Engineer: The target is a Chloroflexota protein containing a restriction system Mrr-like N-terminal domain, and the binder is a nanobody.

Target sequence: MVSSDFNREDIEIAVLRAVIELGEKADIKEIYQRISSHLPKLSQQEVDKVVRWGKESLVQKDELRFNPLGSYDITDSGKLRVKQSSQT

Starting nanobody: QVQLQESGGGLVQAGDSLRLSCTTSGSTSGILSVGWFRQAPGEEREFGASITRNGRIDYADSVKGRFTISRDNAKNTVYLQMNSLKAEDTAVYYCAAHVEDYSGVPRIKRYWGQGTQVTVSS

The predicted pose of the binder on its target:
């Protein structure tokens, strides 16, 4: 259960960083595996929640987009958000 | 499982219009997008147009301005309006759906319809 250890912004940034590390284009399995490797203490259920909730939130914010070939692209706004989070 | 049924193909002359339909059925709640791909003889299947669950639309450059994708959620149907058809639009048109599968490690599955032939004579 990912309750008190992760807030909404941390989840979103983790997913955005994963997609950037994967070349700014990644399928959901690649995102899942990257999050699992970065957060090895999380259970499979917790990683699944991070990935599912995070990418849905980011799509609603236009920071990720589902492309017609079946993967997720990071948008310019998503990249800017990650850059700004690193500057603080 | 998701099932896709295309209809609306046929033989037309250059400059004509056709409207293709793709009806989805089965486990449709997980559908992320529905779109159209096409395959000319001896060619690879290529992307044509798609619409996502949240309504974002994408077109291949070769069809922009001539094709319009739309959706009727009440009928579980996605339409491709094809105007100003050219001989090079001759192909089998396939409906495709992308579906998230969480029964194990998350993955995206793509389902195909059987295809509908569009033939544009010059």
């Amino acid at each position: 259960m990912v309750s008190s250890d992760f807030n909404r912004e941390d989840i979103e940034i983790a997913v955005l960083r994963a997609v950037i590390e994967l070349g700014e284009k990644a399928d959901i399995k690649e995102i899942y595996q990257r999050i699992s490797s970065h957060l090895p203490k999380l259970s499979q259920q917790e990683v699944d929640k991070v990935v599912r909730w995070g990418k849905e939130s980011l799509v609603q914010k236009d920071e990720l987009r589902f492309n017609p070939l079946g993967s997720y692209d990071i948008t310019d706004s998503g990249k800017l958000r990650v850059k700004q989070s690193s500057q603080t | 499982q998701v099932q896709l049924q295309e209809s609306g193909g046929g033989l037309v002359q250059a400059g004509d219009s056709l409207r293709l339909s793709c009806t989805t059925s089965g486990s449709t709640s997980g559908i992320l997008s529905v779109g159209w791909f096409r395959q000319a003889p001896g060619e690879e299947r290529e992307f044509g147009a798609s619409i996502t669950r949240n309504g974002r639309i994408d077109y291949a450059d070769s069809v922009k301005g001539r094709f319009t994708i739309s959706r009727d959620n009440a009928k579980n149907t996605v339409y491709l309006q094809m105007n100003s058809l050219k001989a090079e639009d001759t192909a089998v048109y396939y409906c495709a759906a992308h579906v998230e599968d969480y029964s194990g490690v998350p993955r995206i599955k793509r389902y195909w319809g059987q295809g509908t032939q569009v033939t544009v004579s010059s």

Where do they meet?

Analyst: The site on the target includes helix residues such as Ile28, Lys29, Tyr32, Arg52 and Lys55, strand residues such as Phe66 and Tyr72, and a loop carrying Pro68 and Leu69. Numbering is sequential along each chain, with no antibody scheme. All structures and binding outcomes here are computed predictions, not measurements.

Engineer: Take the nanobody's framework swap arginine 110 to phenylalanine. Arg110 hydrogen-bonds to the backbone of target Leu69. Does the swap help or hurt?

Analyst: It hurts predicted binding badly. The mutant has no reliable pose, so contacts cannot explain why. A rigid ring may fit poorly where a flexible chain lies beside the target's loop. The starting design remains the incumbent, meaning the best so far and the base for each swap.

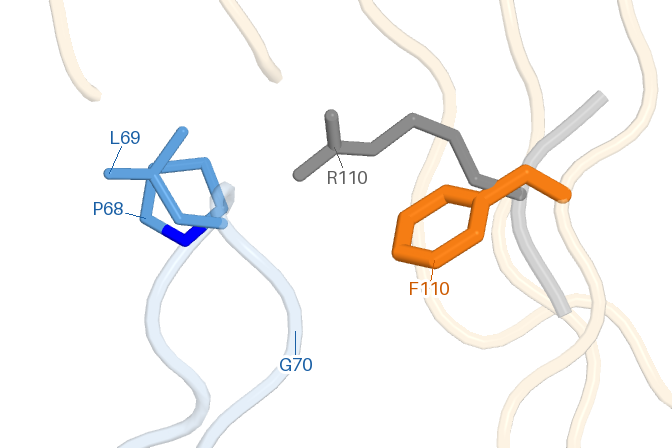
Arginine 110 to phenylalanine, with the old side chain in gray, the new one in orange, and target Pro68, Leu69 and Gly70 in blue. Each close-up shows one of several predicted models, with close polar atoms joined by dashes; the text counts only contacts that most of the models share.

Engineer: In CDR2, Ser50 only grazes target Pro68. Gain, loss or no change from serine 50 to tyrosine?

Analyst: A large predicted loss, with no dependable placement on the target. My inference is that the space beside Pro68 is too small for a tyrosine ring.

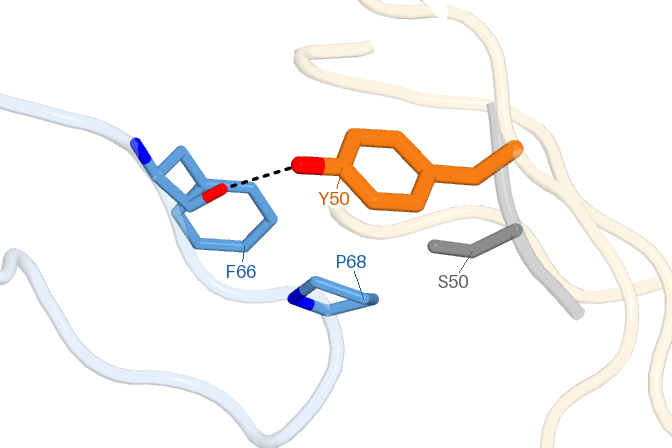
Serine 50 to tyrosine, with target Phe66 and Pro68.

Engineer: Ser33 in CDR1 rests against target Phe66. What's the binding outcome of serine 33 to leucine?

Analyst: No meaningful shift is predicted, so the incumbent stays. Leu33 reaches both Phe66 and Pro68 on the target. The nanobody's His98 and Glu100 also gain contacts, while its Phe37 loses touch with target Leu69. A larger nonpolar side chain apparently fits, but the rearrangement brings no net benefit.

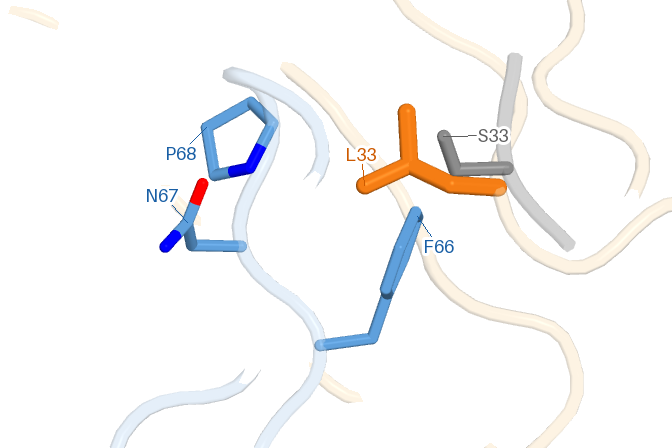
Serine 33 to leucine, with target Phe66, Asn67 and Pro68.

Engineer: Glu100 in CDR3 forms a salt bridge with target Lys55 and a hydrogen bond with Tyr72, though it lies near the target's similarly charged Glu56. Does glutamate 100 to tryptophan undermine what the incumbent does well?

Analyst: Yes, it severely undermines predicted binding, and no trustworthy pose emerges. Tryptophan cannot form the salt bridge and is much bulkier, and either difference could be responsible.

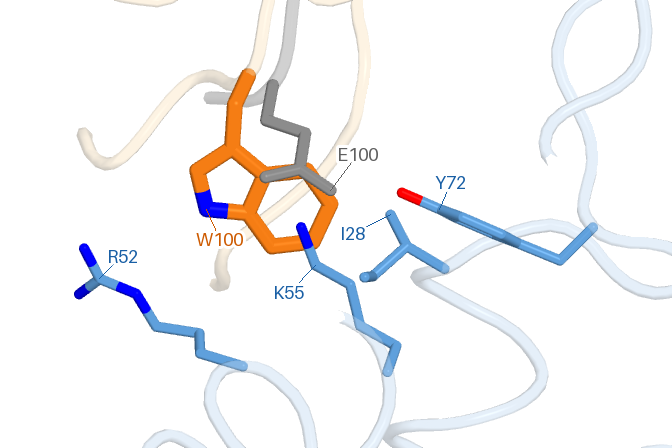
Glutamate 100 to tryptophan, overlaid on the incumbent's pose, with target Ile28, Arg52, Lys55 and Tyr72.

Engineer: Ile108 in CDR3 sits against target Ile28 and Phe66. Compared with the incumbent, does isoleucine 108 to glutamate improve binding?

Analyst: No, predicted binding declines. Glu108 keeps target Ile28 and both touches and hydrogen-bonds to Tyr72, but leaves Phe66. The nanobody's Arg56 also loses its hydrogen bond to that phenylalanine's backbone. Putting a charge in this largely nonpolar patch probably costs more than the new contacts repay.

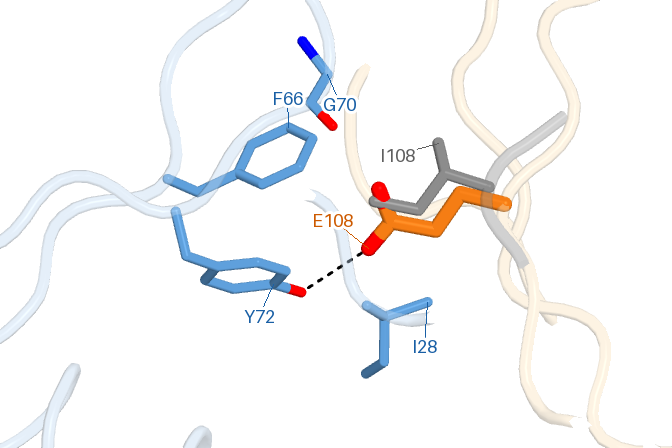
Isoleucine 108 to glutamate, with target Ile28, Phe66, Gly70 and Tyr72.

Engineer: From those same contacts with target Ile28 and Phe66, does isoleucine 108 to serine help or hurt?

Analyst: Neither, by prediction, so isoleucine stays. Ser108 just brushes target Asp27, Ile28 and Gly70. However, the nanobody's Glu100 and Tyr102 now lean on Ile28, which may compensate. Since a small neutral residue is tolerated, glutamate's trouble seems to be its charge more than the missing isoleucine.

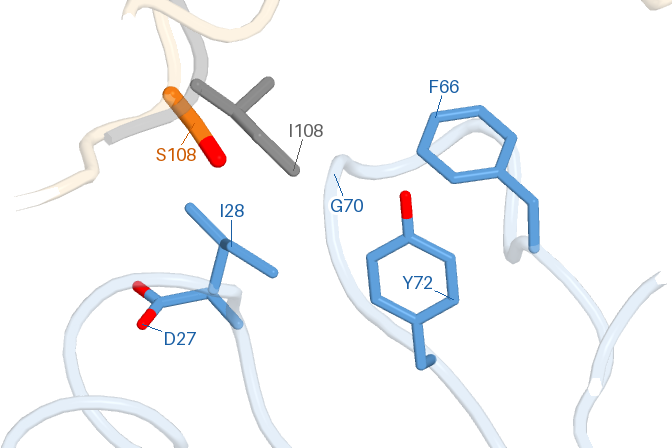
Isoleucine 108 to serine, with target Asp27, Ile28, Phe66, Gly70 and Tyr72.

Engineer: Leu32 in CDR1 also lies against target Phe66. Gain, loss or no change from leucine 32 to phenylalanine?

Analyst: A steep loss in predicted binding, without a credible pose. Both side chains are hydrophobic, so shape is the likely issue: a broad, flat ring may not fit where leucine does.

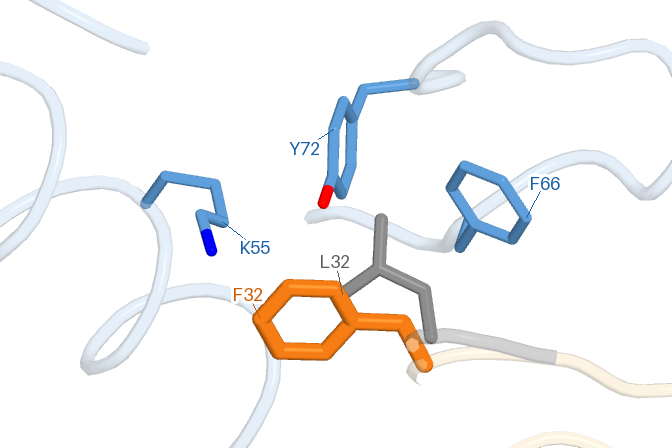
Leucine 32 to phenylalanine, with target Lys55, Phe66 and Tyr72.

Engineer: Back to the nanobody's Arg110 and its hydrogen bond to the backbone of target Leu69. What's the outcome of arginine 110 to tyrosine?

Analyst: A large reduction in expected binding, and the placement is again uncertain. Tyrosine's hydroxyl can form hydrogen bonds, yet it fares like phenylalanine, which suggests their shared ring is the problem.

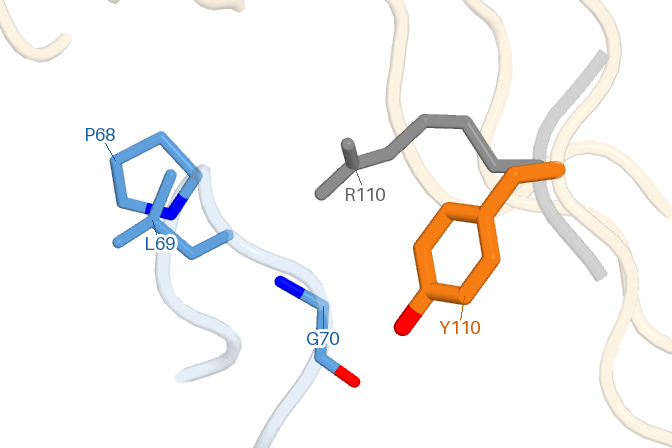
Arginine 110 to tyrosine, overlaid on the incumbent's pose, with target Pro68, Leu69 and Gly70.

Engineer: Arg56 in CDR2 lies against target Arg65, although both are positive, and hydrogen-bonds to the backbone of target Phe66. Does arginine 56 to alanine undermine the incumbent?

Analyst: Yes, it weakens predicted binding. Ala56 makes no lasting contact with the target. The long side chain's packing and hydrogen bond together appear to outweigh any repulsion between the arginines.

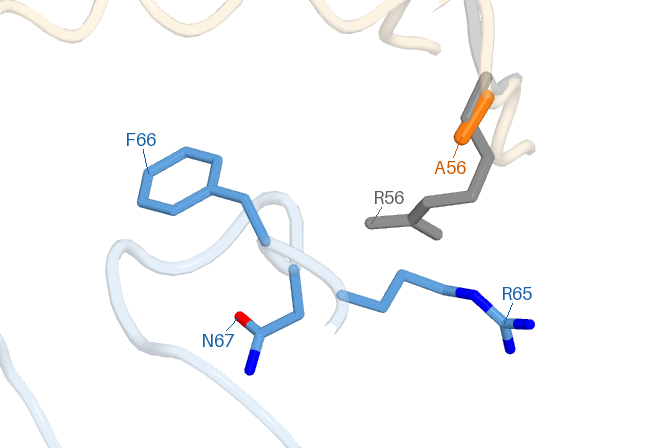
Arginine 56 to alanine, with target Arg65, Phe66 and Asn67.

Engineer: The nanobody's Glu100 still pairs with target Lys55 and hydrogen-bonds to Tyr72. Does glutamate 100 to valine improve on the incumbent?

Analyst: No, predicted binding falls sharply, leaving no convincing pose. With both small valine and large tryptophan faring badly, losing the carboxylate is a likelier common cause than crowding.

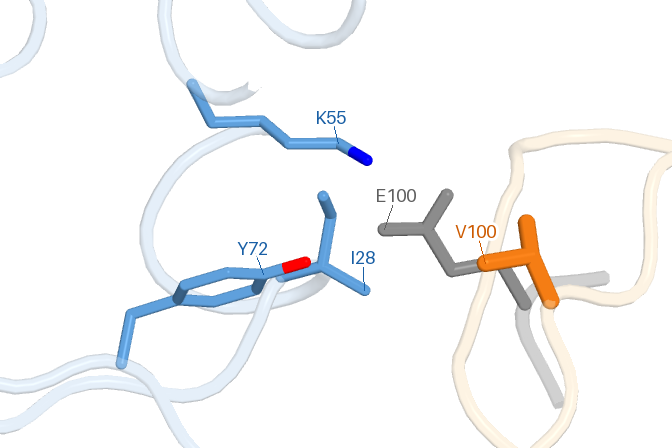
Glutamate 100 to valine, overlaid on the incumbent's pose, with target Ile28, Lys55 and Tyr72.

Engineer: Arginine 110 to methionine also replaces the nanobody side chain that bonds to target Leu69's backbone. Does it help or hurt?

Analyst: It helps predicted binding, and this mutant becomes the incumbent. Met110 has no consistent target contact. Elsewhere, nanobody Tyr102 picks up target Ile28, and nanobody Phe37 loses Leu69. The hydrogen bond thus looks dispensable. A flexible, unbranched chain may fit where the rings do not, and shedding the charge may help, though the contacts do not settle it.

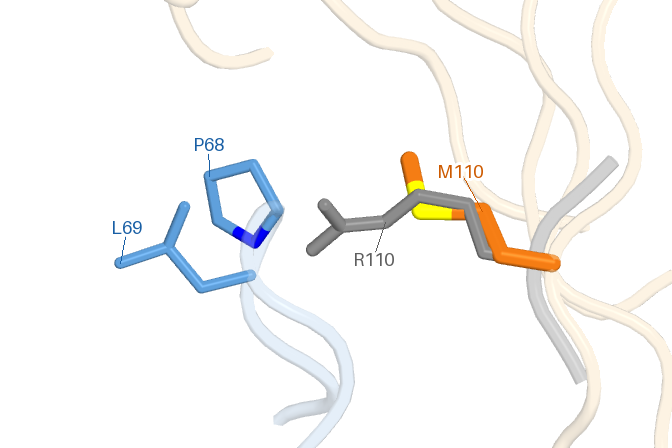
Arginine 110 to methionine, with target Pro68 and Leu69.

Engineer: In this incumbent, Val105 of CDR3 touches target Lys29 and Tyr32. Gain, loss or no change from valine 105 to proline?

Analyst: A predicted gain, carried forward alongside Met110. Pro105 holds no stable target contact in this mutant, so direct packing does not account for it. Proline restricts the backbone, and next to the nanobody's Pro106 it may hold the loop in a shape suited to the site.

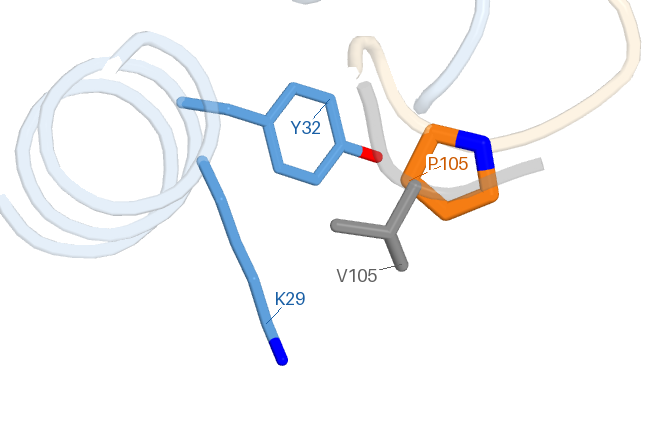
Valine 105 to proline, with target Lys29 and Tyr32.

Engineer: In the same loop, Arg107 hardly reaches target Ile28. What's the binding outcome of arginine 107 to asparagine?

Analyst: A predicted improvement, so Asn107 joins the incumbent. It settles against target Lys29, while nanobody Pro106 gains target Asp48 and nanobody Ile108 gains target Tyr72. A shorter, neutral side chain probably sits more easily beside the positive lysine, letting the loop seat more closely.

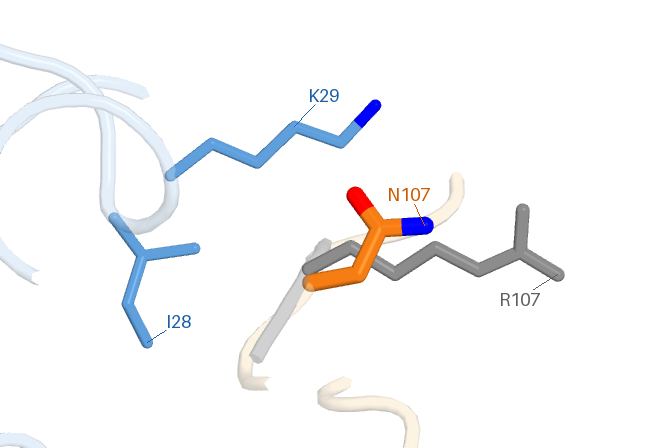
Arginine 107 to asparagine, with target Ile28 and Lys29.

Engineer: Asn54 in CDR2 makes only glancing contact with target Val59. Does asparagine 54 to tyrosine undermine what the incumbent does well?

Analyst: No, it keeps pace in the predictions, but is not carried forward. Tyr54 hydrogen-bonds to target Glu56 and lies across Glu56, Val59 and Gln60. Those added contacts may only repay the cost of displacing water from a fairly polar surface.

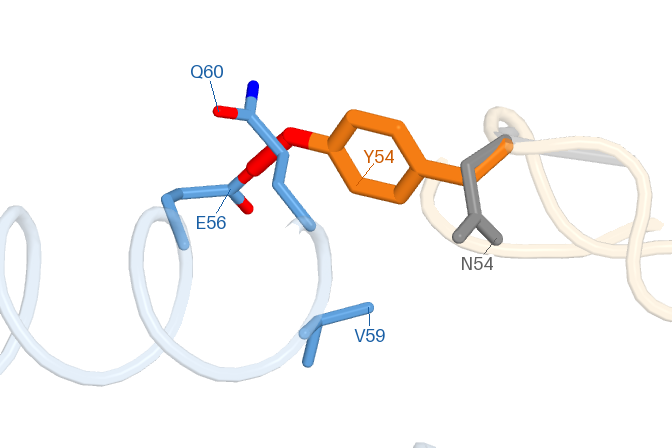
Asparagine 54 to tyrosine, with target Glu56, Val59 and Gln60.

Engineer: The incumbent's Asn107 rests on target Lys29. Does asparagine 107 to glycine improve binding?

Analyst: No, predicted binding declines greatly. Gly107 merely skims target Ile28, and nanobody Ile108 loses target Tyr72. Arginine also makes little contact here, so beyond the lost packing, glycine's flexibility may loosen the loop.

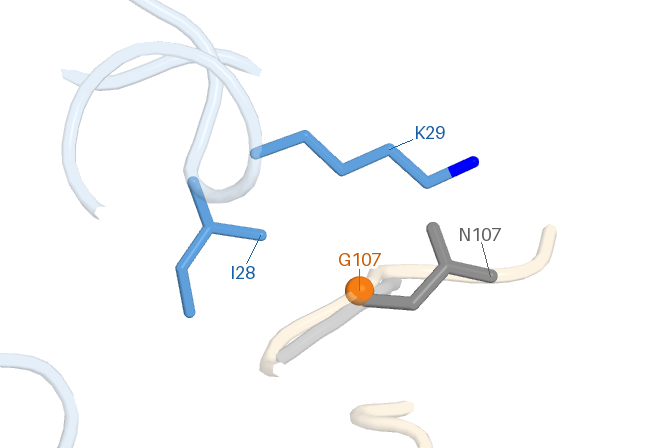
Asparagine 107 to glycine, with target Ile28 and Lys29.

Engineer: Pro106 in CDR3 nestles among target Ile28, Tyr32, Asp48, Val51 and Arg52. Does proline 106 to asparagine help or hurt?

Analyst: It hurts predicted binding by a wide margin. Asn106 keeps most of that packing and hydrogen-bonds to both the side chain and backbone of target Asp48, so the contacts alone do not explain the drop. Proline's rigid, nonpolar ring probably suits this partly hydrophobic pocket better than a flexible amide.

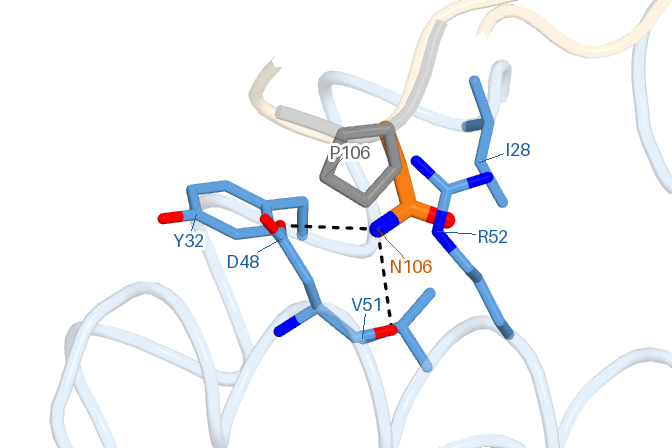
Proline 106 to asparagine, with target Ile28, Tyr32, Asp48, Val51 and Arg52.

Engineer: Which design is best overall?

Analyst: The one combining arginine 110 to methionine, valine 105 to proline and arginine 107 to asparagine. Its predicted binding is far better than the starting nanobody's, and its interface is modelled with confidence.

Final nanobody: QVQLQESGGGLVQAGDSLRLSCTTSGSTSGILSVGWFRQAPGEEREFGASITRNGRIDYADSVKGRFTISRDNAKNTVYLQMNSLKAEDTAVYYCAAHVEDYSGPPNIKMYWGQGTQVTVSS

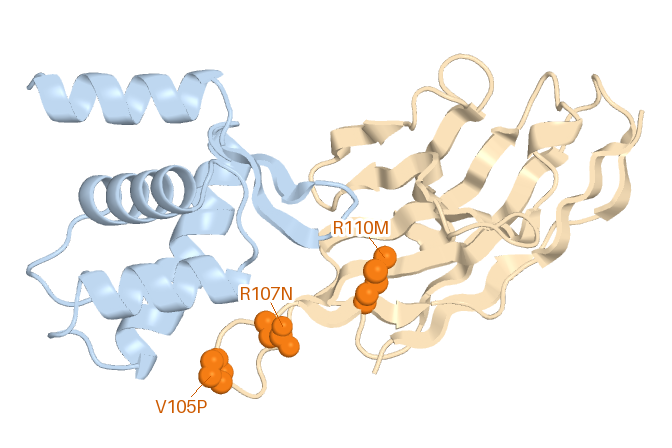
The whole final complex, with the target in pale blue, the nanobody in pale orange and the side chains that differ from the start as orange spheres.

Engineer: What does this target want from a binder?

Analyst: The predictions favor a CDR3 that fits closely against the target's helices, probably helped by stiffness. In the final complex, nanobody Pro106 fills the pocket around target Ile28 and Val51, Pro105 now touches target Tyr32, and neutral Asn107 meets target Lys29. They also favor a negative charge at nanobody position 100, where glutamate ends up bridging to target Arg52 and Lys55.

On the strand side, the nanobody's Leu32, Ser33, His98 and Ile108 surround target Phe66, its Phe47 and Asp58 meet target Pro68, and its long Arg56 reaches target Arg65. Nanobody positions 33, 54 and 108 allow some variation, and position 110 does best with flexible, uncharged methionine among the residues tried.

The predictions disfavor aromatic rings at nanobody positions 32, 50 and 110, removing the acid at 100 or adding one at 108, trimming 56 to alanine, asparagine at 106 and glycine at 107. Extra contacts alone are a poor guide here, since several mutants add hydrogen bonds without any gain in predicted binding.